# Designing a minibinder against a polyketide cyclase

How do you hold on to a surface with so few large side chains to grip? That was the problem at this site on a polyketide cyclase from Actinomycetes. A loop rich in glycine and aspartate lay beside helices that mixed nonpolar residues with charged ones, so a binder had to cope with bare backbone, charge and greasy surface together.

Here was the target: MTDHAVLHSSFTLERTYPHPPARVFAALADRDQKAKWFGGAGDPDTTWEFDFREGGRELQHGPFEGRMSTYDAIYHDIVDDERVVYSYTMVIDGTRLSASLATFELSPTDDGGTHLTLTEQGAYFDDVDDPAERERGTAELLDLLGATLAD

And here was the starting design, a helical minibinder of 93 residues: NEERLDRIKKFINMYTDLAELFMKKLAAGKESPEVVKVLLQFLYRRVASLYKKVDENEEDKKSARAQRLAQGLKTLLENIQKDIDEAERLIKQ

Co-folded model of the target and the binder:
């Protein structure tokens, strides 16, 4: 049993959505649209601070599977309709699980849609959380994001 | 406490709209019944969790407004279940 260990891992996920970049970007930038796919537990007892600007903070704090979850992010770089870069930490019941850097990139497709790339690089602490599970959960969120878009 | 109930009502409206959107995509052939079923099951779990919190809250048991919202949540669960059943029927075709 390791007292303290750090696992470094990265992953890249890609999706193509049949919606223009501005519409897909709004799902990242607009609180009400983001709530449809990123709302954590979807719980009214979750605190959700969302300041979508360079230097702004996004905090979700509330119950998750019987434990208290904290997602705490800072936005570093935002280019409208094209790119969002942010770092975040995950904490469950006071135990820090990971710290990550995440990059969304959006580009138009020839048929008026959007190609989205999400790249994450993270440090995962003390074998508490599995990067492969983080990747699978993130992939599910991107599928949900696409499903919530309306024409 | 009224602000909490306002947020619950907002979530009811949002989940209702999402379930309707998923079923419209299904009807238009823009999404498969297998995918729609998974999305509806996700909504069901979210709404069920919210219903349980209202149902188990002692202050909410004393609030007529909270009890009307709980009934709205229960109705939404029943409607999502009907939509799940429809998606399952289409999968079996």
């Amino acid at each position: 049993m390791t007292d303290h260990a750090v696992l470094h891992s990265s992953f890249t996920l890609e999706r193509t959505y049949p919606h223009p970049p501005a519409r897909v970007f709004a799902a990242l930038a607009d609180r009400d649209q983001k709530a449809k796919w990123f709302g954590g537990a979807g719980d009214p007892d979750t605190t959700w601070e969302f300041d979508f600007r360079e230097g702004g903070r996004e905090l979700q704090h509330g119950p998750f599977e019987g434990r208290m979850s904290t997602y705490d992010a800072i936005y570093h770089d935002i280019v409208d309709d094209e790119r969002v870069v942010y770092s975040y930490t995950m904490v469950i019941d006071g135990t820090r699980l990971s710290a990550s850097l995440a990059t969304f990139e959006l580009s138009p497709t020839d048929d008026g849609g959007t190609h989205l790339t999400l790249t994450e690089q993270g440090a995962y602490f003390d074998d508490v959380d599995d990067p492969a599970e983080r990747e699978r959960g993130t992939a599910e969120l991107l599928d949900l994001l696409g499903a919530t878009l309306a024409d | 406490n009224e602000e909490r109930l306002d947020r619950i009502k907002k979530f009811i409206n949002m989940y209702t709209d999402l379930a309707e959107l998923f079923m419209k995509k299904l009807a238009a052939g823009k999404e498969s019944p297998e995918v729609v079923k998974v999305l509806l099951q996700f909504l069901y779990r979210r709404v069920a969790s919210l219903y349980k919190k209202v149902d188990e809250n002692e202050e909410d048991k004393k609030s007529a407004r909270a009890q009307r919202l709980a009934q709205g949540l229960k109705t939404l669960l029943e409607n999502i279940q009907k939509d799940i059943d429809e998606a399952e029927r289409l999968i079996k075709q």

Every structure here was predicted, and every outcome was inferred from those predictions, with nothing measured.

## L21F

Let's begin on the binder's first helix, where L21 rested against the target's T148 and A150. The first mutant made it phenylalanine, and was predicted to bind less strongly than the start. It had no reliable placement on the target, so we can only suspect that the ring was too bulky.

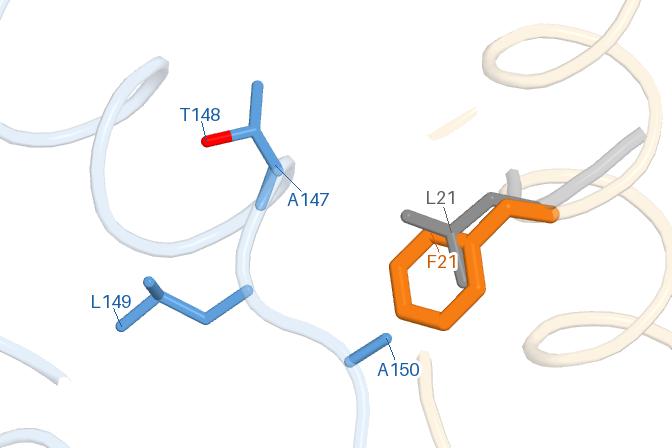
L21F laid onto the earlier design's pose, with the old side chain gray, the new one orange, and target residues A147, T148, L149 and A150 blue. Only one of the repeated predictions is pictured each time, with dashes for its possible hydrogen bonds; a bond that most other predictions lack is treated as absent in the text.

## K30E

In the loop after that helix, binder K30 formed a salt bridge with target D151. The predicted consequence of changing it to glutamate was weakened binding. The modelled complex was uncertain, but an acid facing another acid would plausibly turn attraction into repulsion.

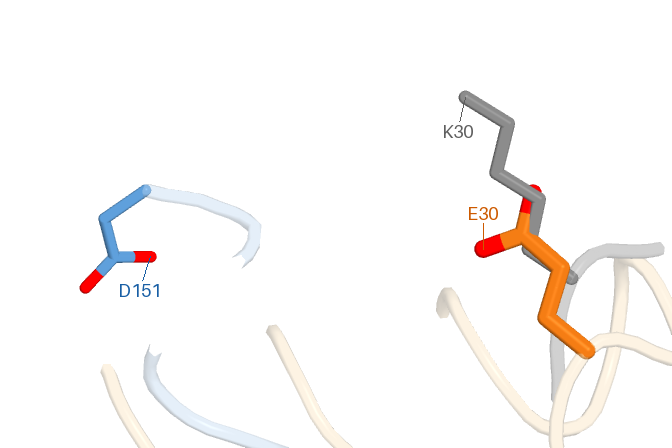
K30E beside target D151.

## F11M, L21E and R46H

Three changes came together here. Binder F11 lay against the target's G42, D43 and P44, and L21 against its T148 and A150. R46, on the binder's second helix, only grazed the target loop from G39 to G42. The combination was a predicted loss for binding. No trustworthy pose emerged, and we cannot assign the blame to any one change.

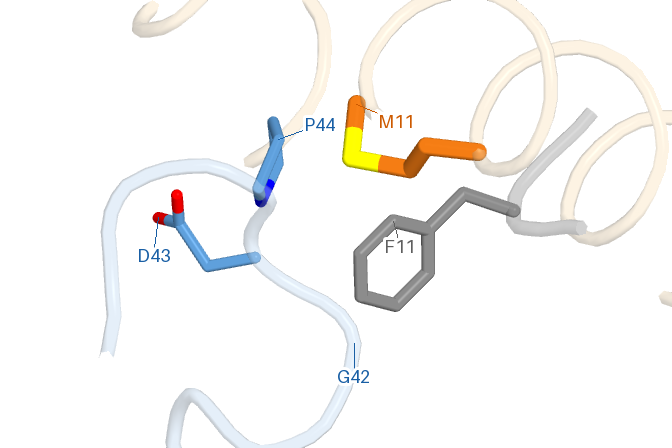
F11M with target G42, D43 and P44.

## E56D

E56, on the binder's second helix, had no lasting contact with the target. When it was shortened to aspartate, the computed verdict was no change. D56 stayed out of contact too and kept the charge, which probably explains the tie. The start remained the best design so far.

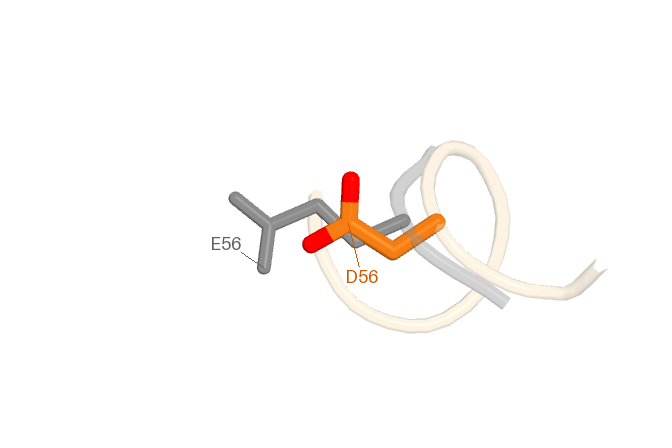
E56D, with no target residue near enough to draw.

## L21Y

This mutant put tyrosine in place of binder L21, the neighbor of target T148 and A150. It seemed, from the prediction, unfavorable to binding. Its position on the target was unresolved. Phenylalanine had also fared worse, as had glutamate in a combination, suggesting that this spot suited a moderately sized aliphatic side chain.

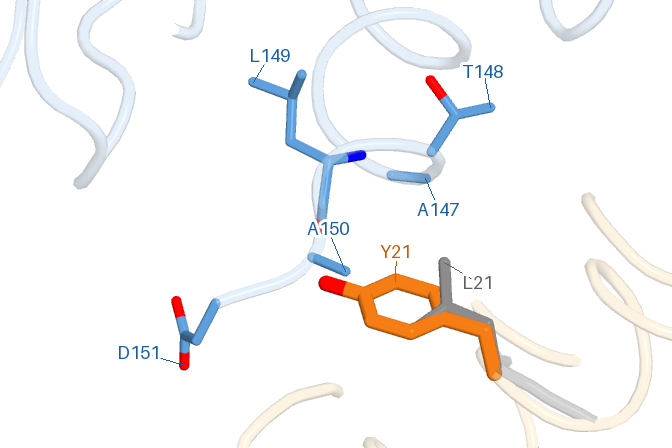
L21Y laid onto the earlier design's pose, with target A147, T148, L149, A150 and D151.

## F11N, Y15N and R46I

All three of these binder residues faced the target's glycine-rich loop. F11 covered its G42 to P44, Y15 hydrogen-bonded to the backbone of its G42, and R46 brushed its G39 to G42. Applied together to the best design so far, the changes disfavored predicted binding. There was no dependable complex to inspect. Trading aromatic rings for small amides may have cost packing, but the arginine went at the same time.

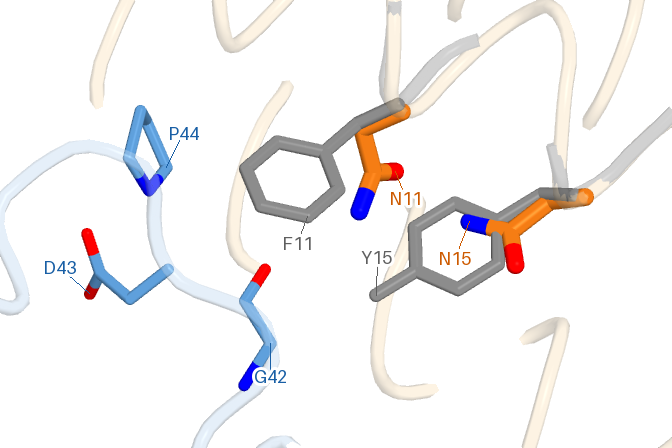
F11N and Y15N laid onto the earlier design's pose, with target G42, D43 and P44.

## R46S

Now binder R46, in light contact with target G39 to G42, was changed alone, to serine. The mutant was expected to bind less strongly. It found no convincing pose, and such faint starting contacts hardly explain the loss. Perhaps arginine's reach or charge mattered near the loop's backbone oxygens.

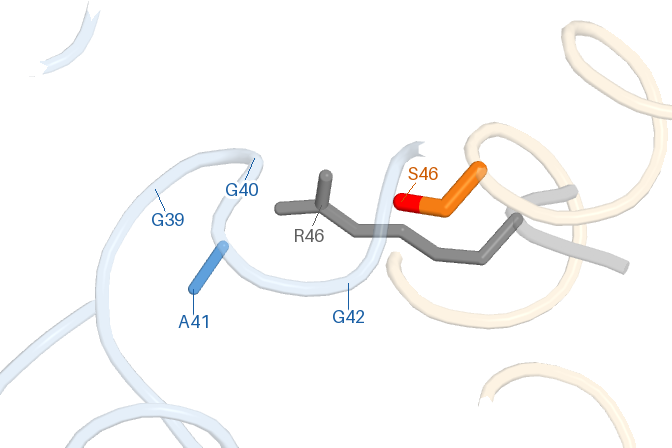
R46S with target G39, G40, A41 and G42.

## K25F

On the binder's first helix, K25 donated hydrogen bonds to the backbone of target G146, A147 and L149. Replacing it with phenylalanine weakened the modelled binding. The new contacts could not be established, but consider the geometry: a target helix ended there, leaving carbonyl oxygens free. Lysine probably capped them, which a phenyl ring cannot do.

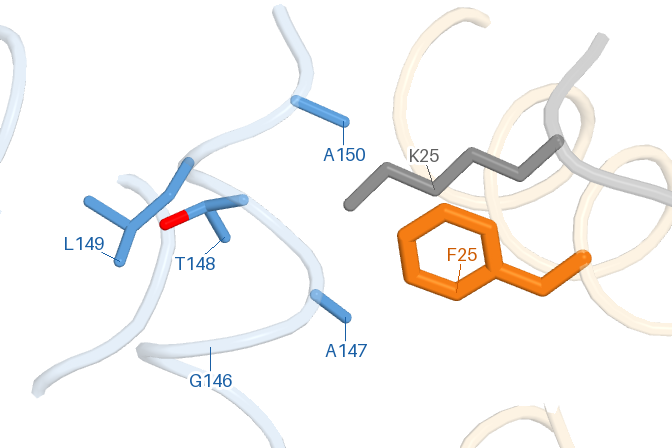
K25F with target G146, A147, T148, L149 and A150.

## R4G

Near the binder's amino terminus, R4 made a salt bridge with target D45. Cutting it back to glycine was binding-neutral in the prediction. G4 merely skimmed target P44, the bridge was gone, and binder F11 lost its packing against target D43 and P44. Those losses do not account for a tie, though a bridge near a helix end may be worth little. The change was not kept.

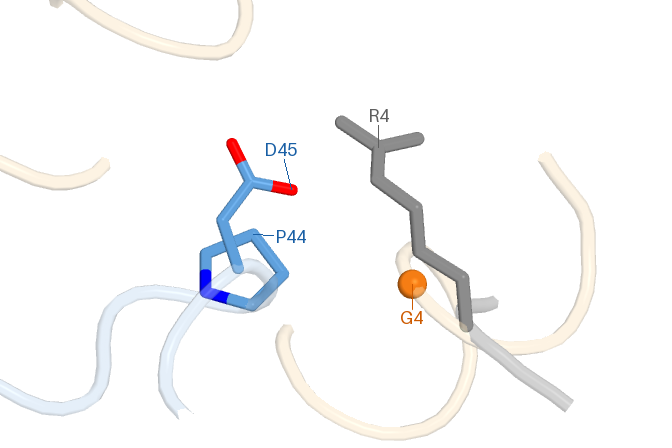
R4G with target P44 and D45.

## R46D

This mutant placed aspartate at binder position 46, where arginine had skirted target G39 to G42. The computed verdict was impairment, so the start still stood. No arrangement of the pair was credible. A negative charge may have been unwelcome by that loop, but neutral serine had lost too, so the likelier common cause was the missing arginine.

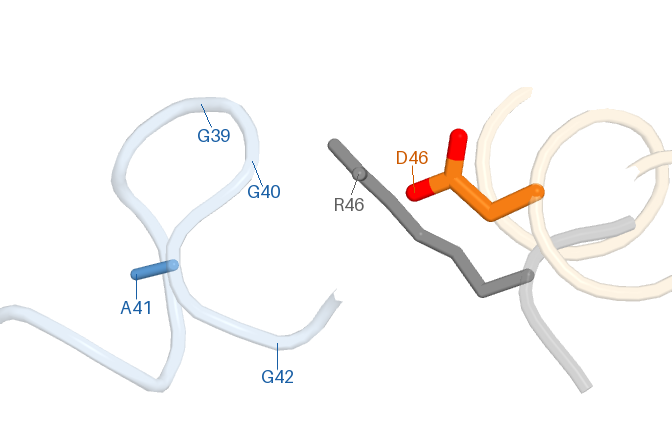
R46D with target G39, G40, A41 and G42.

## K53R

Further along the binder's second helix, K53 leaned on target D43 and formed a salt bridge with it. Changing it to arginine appeared highly favorable to predicted binding, and this mutant became the best design so far.

R53 bridged to both D43 and D45 of the target and lay against its P63, while binder F11 gave up contact with target G42. Why should so conservative a change matter so much? Arginine spreads its charge over a broad, flat group rich in hydrogen-bond donors, which probably let it engage neighboring aspartates together while touching the proline.

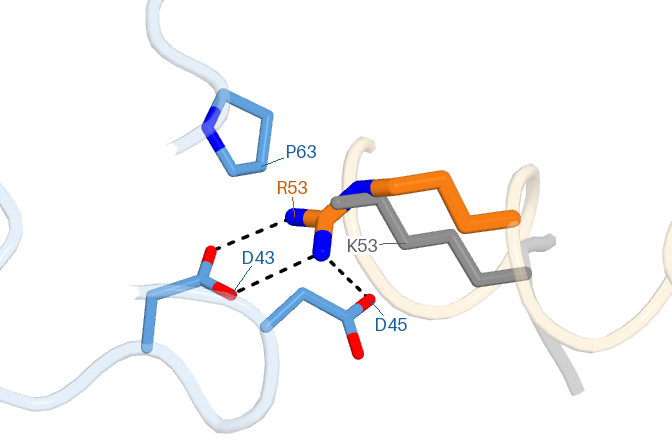
K53R with target D43, D45 and P63.

## L39F

With R53 in place, phenylalanine replaced binder L39, a second-helix residue that touched target L144 and A147. Applied to the best design so far, the change was predicted to be binding-neutral, and it was set aside. F39 kept those neighbors and added target D143. Presumably an aromatic ring gained little from lying beside an acid.

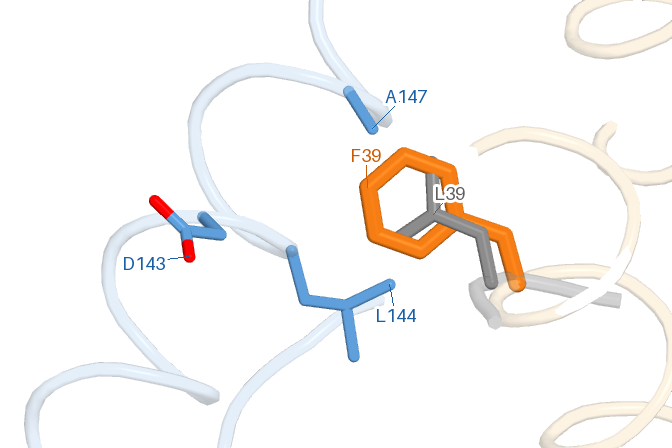
L39F with target D143, L144 and A147.

## F42I

One turn along, binder F42 sat against target L144. With isoleucine there, the binder was predicted to bind more strongly, and F42I was carried forward alongside K53R.

I42 packed against target E140 instead. Binder L39 exchanged target A147 for D143, and binder K10 lost its salt bridge to target D32. Notice also that binder R46 gained a hydrogen bond to the backbone of target W37. The smaller side chain may have let the second helix settle differently, so that some of the benefit arose at other positions.

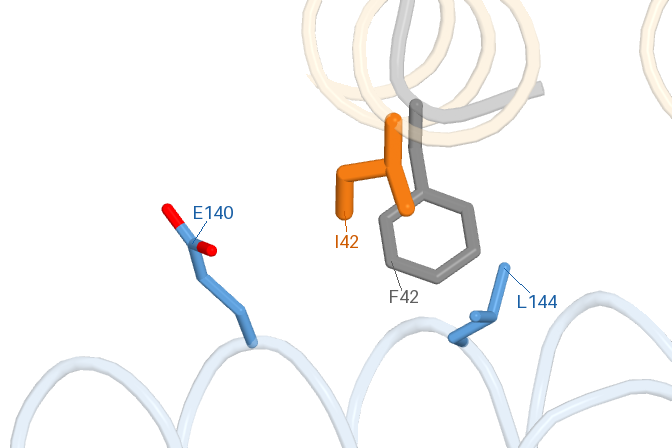
F42I with target E140 and L144.

## E31L, V35M and L39P

Neither E31, in the binder's loop, nor V35, in its second helix, touched the target consistently, while L39 now met target D143 and L144. The predicted consequence of changing all three was strengthened binding, and the mutant became the best design so far.

L31 reached target A147, P39 fitted against target L144 and A147, and binder I42 picked up target L144. M35 remained without a steady partner. Better nonpolar cover of this target helix is a reasonable explanation, although no single change can claim the credit. Proline often disrupts helices, and may have been tolerated because it came fairly early in this one.

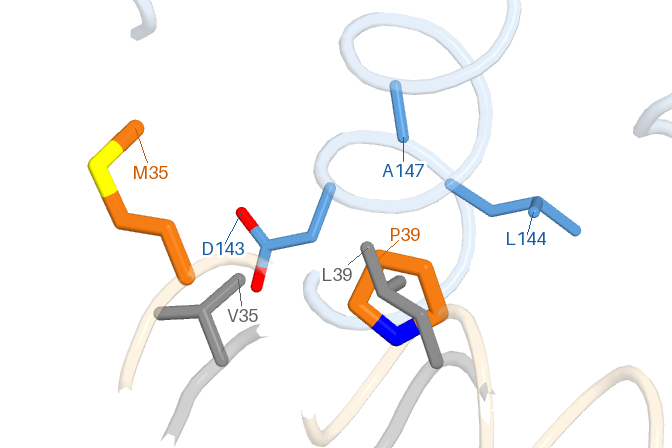
L39P and V35M with target D143, L144 and A147.

## R65K

R65, on the binder's fourth helix, had no regular partner on the target. Changing it to lysine was computed to be binding-neutral, and the arginine stayed. K65 found no partner either, as you might expect for a like-for-like swap outside the interface. Binder L21 lost touch with target A150, apparently at little cost.

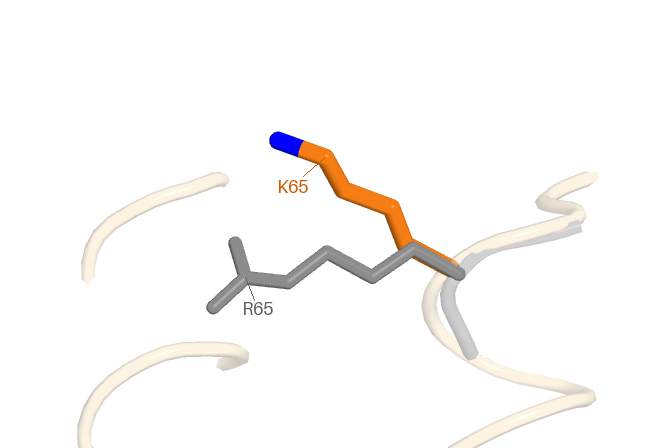
R65K, with no target residue close enough to show.

## R46V

By now, binder R46 was hydrogen-bonded to the backbone of target W37. When valine was introduced there, the predicted verdict was severe impairment, and the change was dropped.

V46 made no stable contact, and binder L21 slipped off target A150. That slip had also accompanied the neutral R65K, so the lost arginine was the likelier cause. Valine is short, and its side chain cannot donate a hydrogen bond. Every mutant that replaced R46 ranked lower, even before this bond appeared, which suggests that the loop favored a long, positively charged donor.

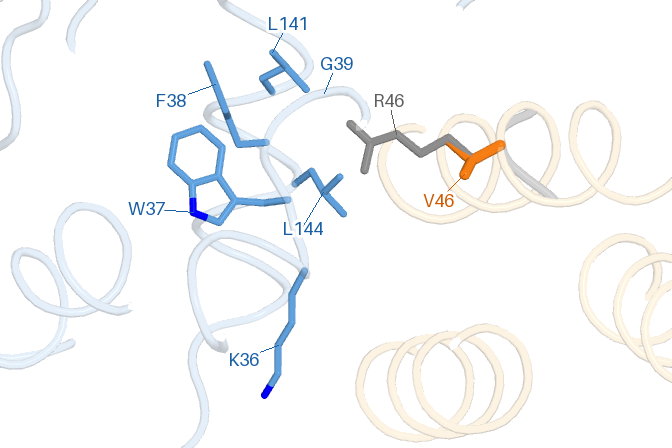
R46V with target K36, W37, F38, G39, L141 and L144.

## E31L, V35M, L39P, F42I and K53R together

The best design overall carried these five changes. It ranked far above the start in predicted binding, and its interface was modelled with confidence.

Here was its sequence: NEERLDRIKKFINMYTDLAELFMKKLAAGKLSPEMVKVPLQILYRRVASLYKRVDENEEDKKSARAQRLAQGLKTLLENIQKDIDEAERLIKQ

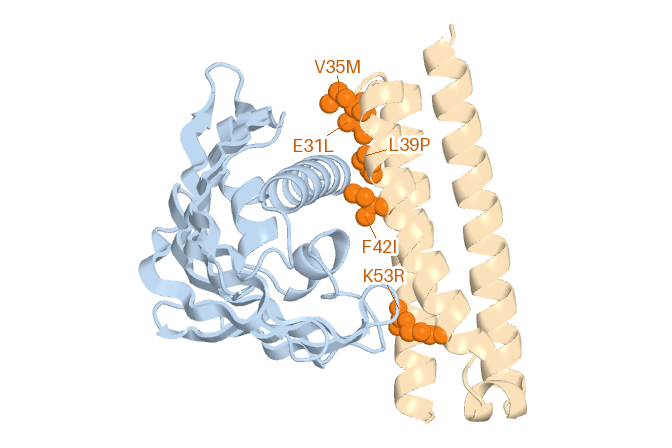
The final complex, with the target pale blue, the binder pale orange, and side chains that differ from the start as orange spheres.

So what did this target want from a binder? First, the predictions favored long, basic side chains facing acids or free backbone oxygens. That meant arginine at binder position 53 for target D43 and D45, arginine at 46 for the backbone of target W37, and lysine at 25 for the end of the target helix.

Second, they favored modest nonpolar side chains along that helix. Leucine suited binder position 21, isoleucine outranked phenylalanine at 42, and L31 and P39 did well in a group with M35. Binder F11, M14, L18 and F22 supplied further packing, though none was tested alone.

Finally, the predictions argued against aromatic rings at binder positions 21 and 25, against reversing the charge at 30 and, above all, against giving up the arginine at 46.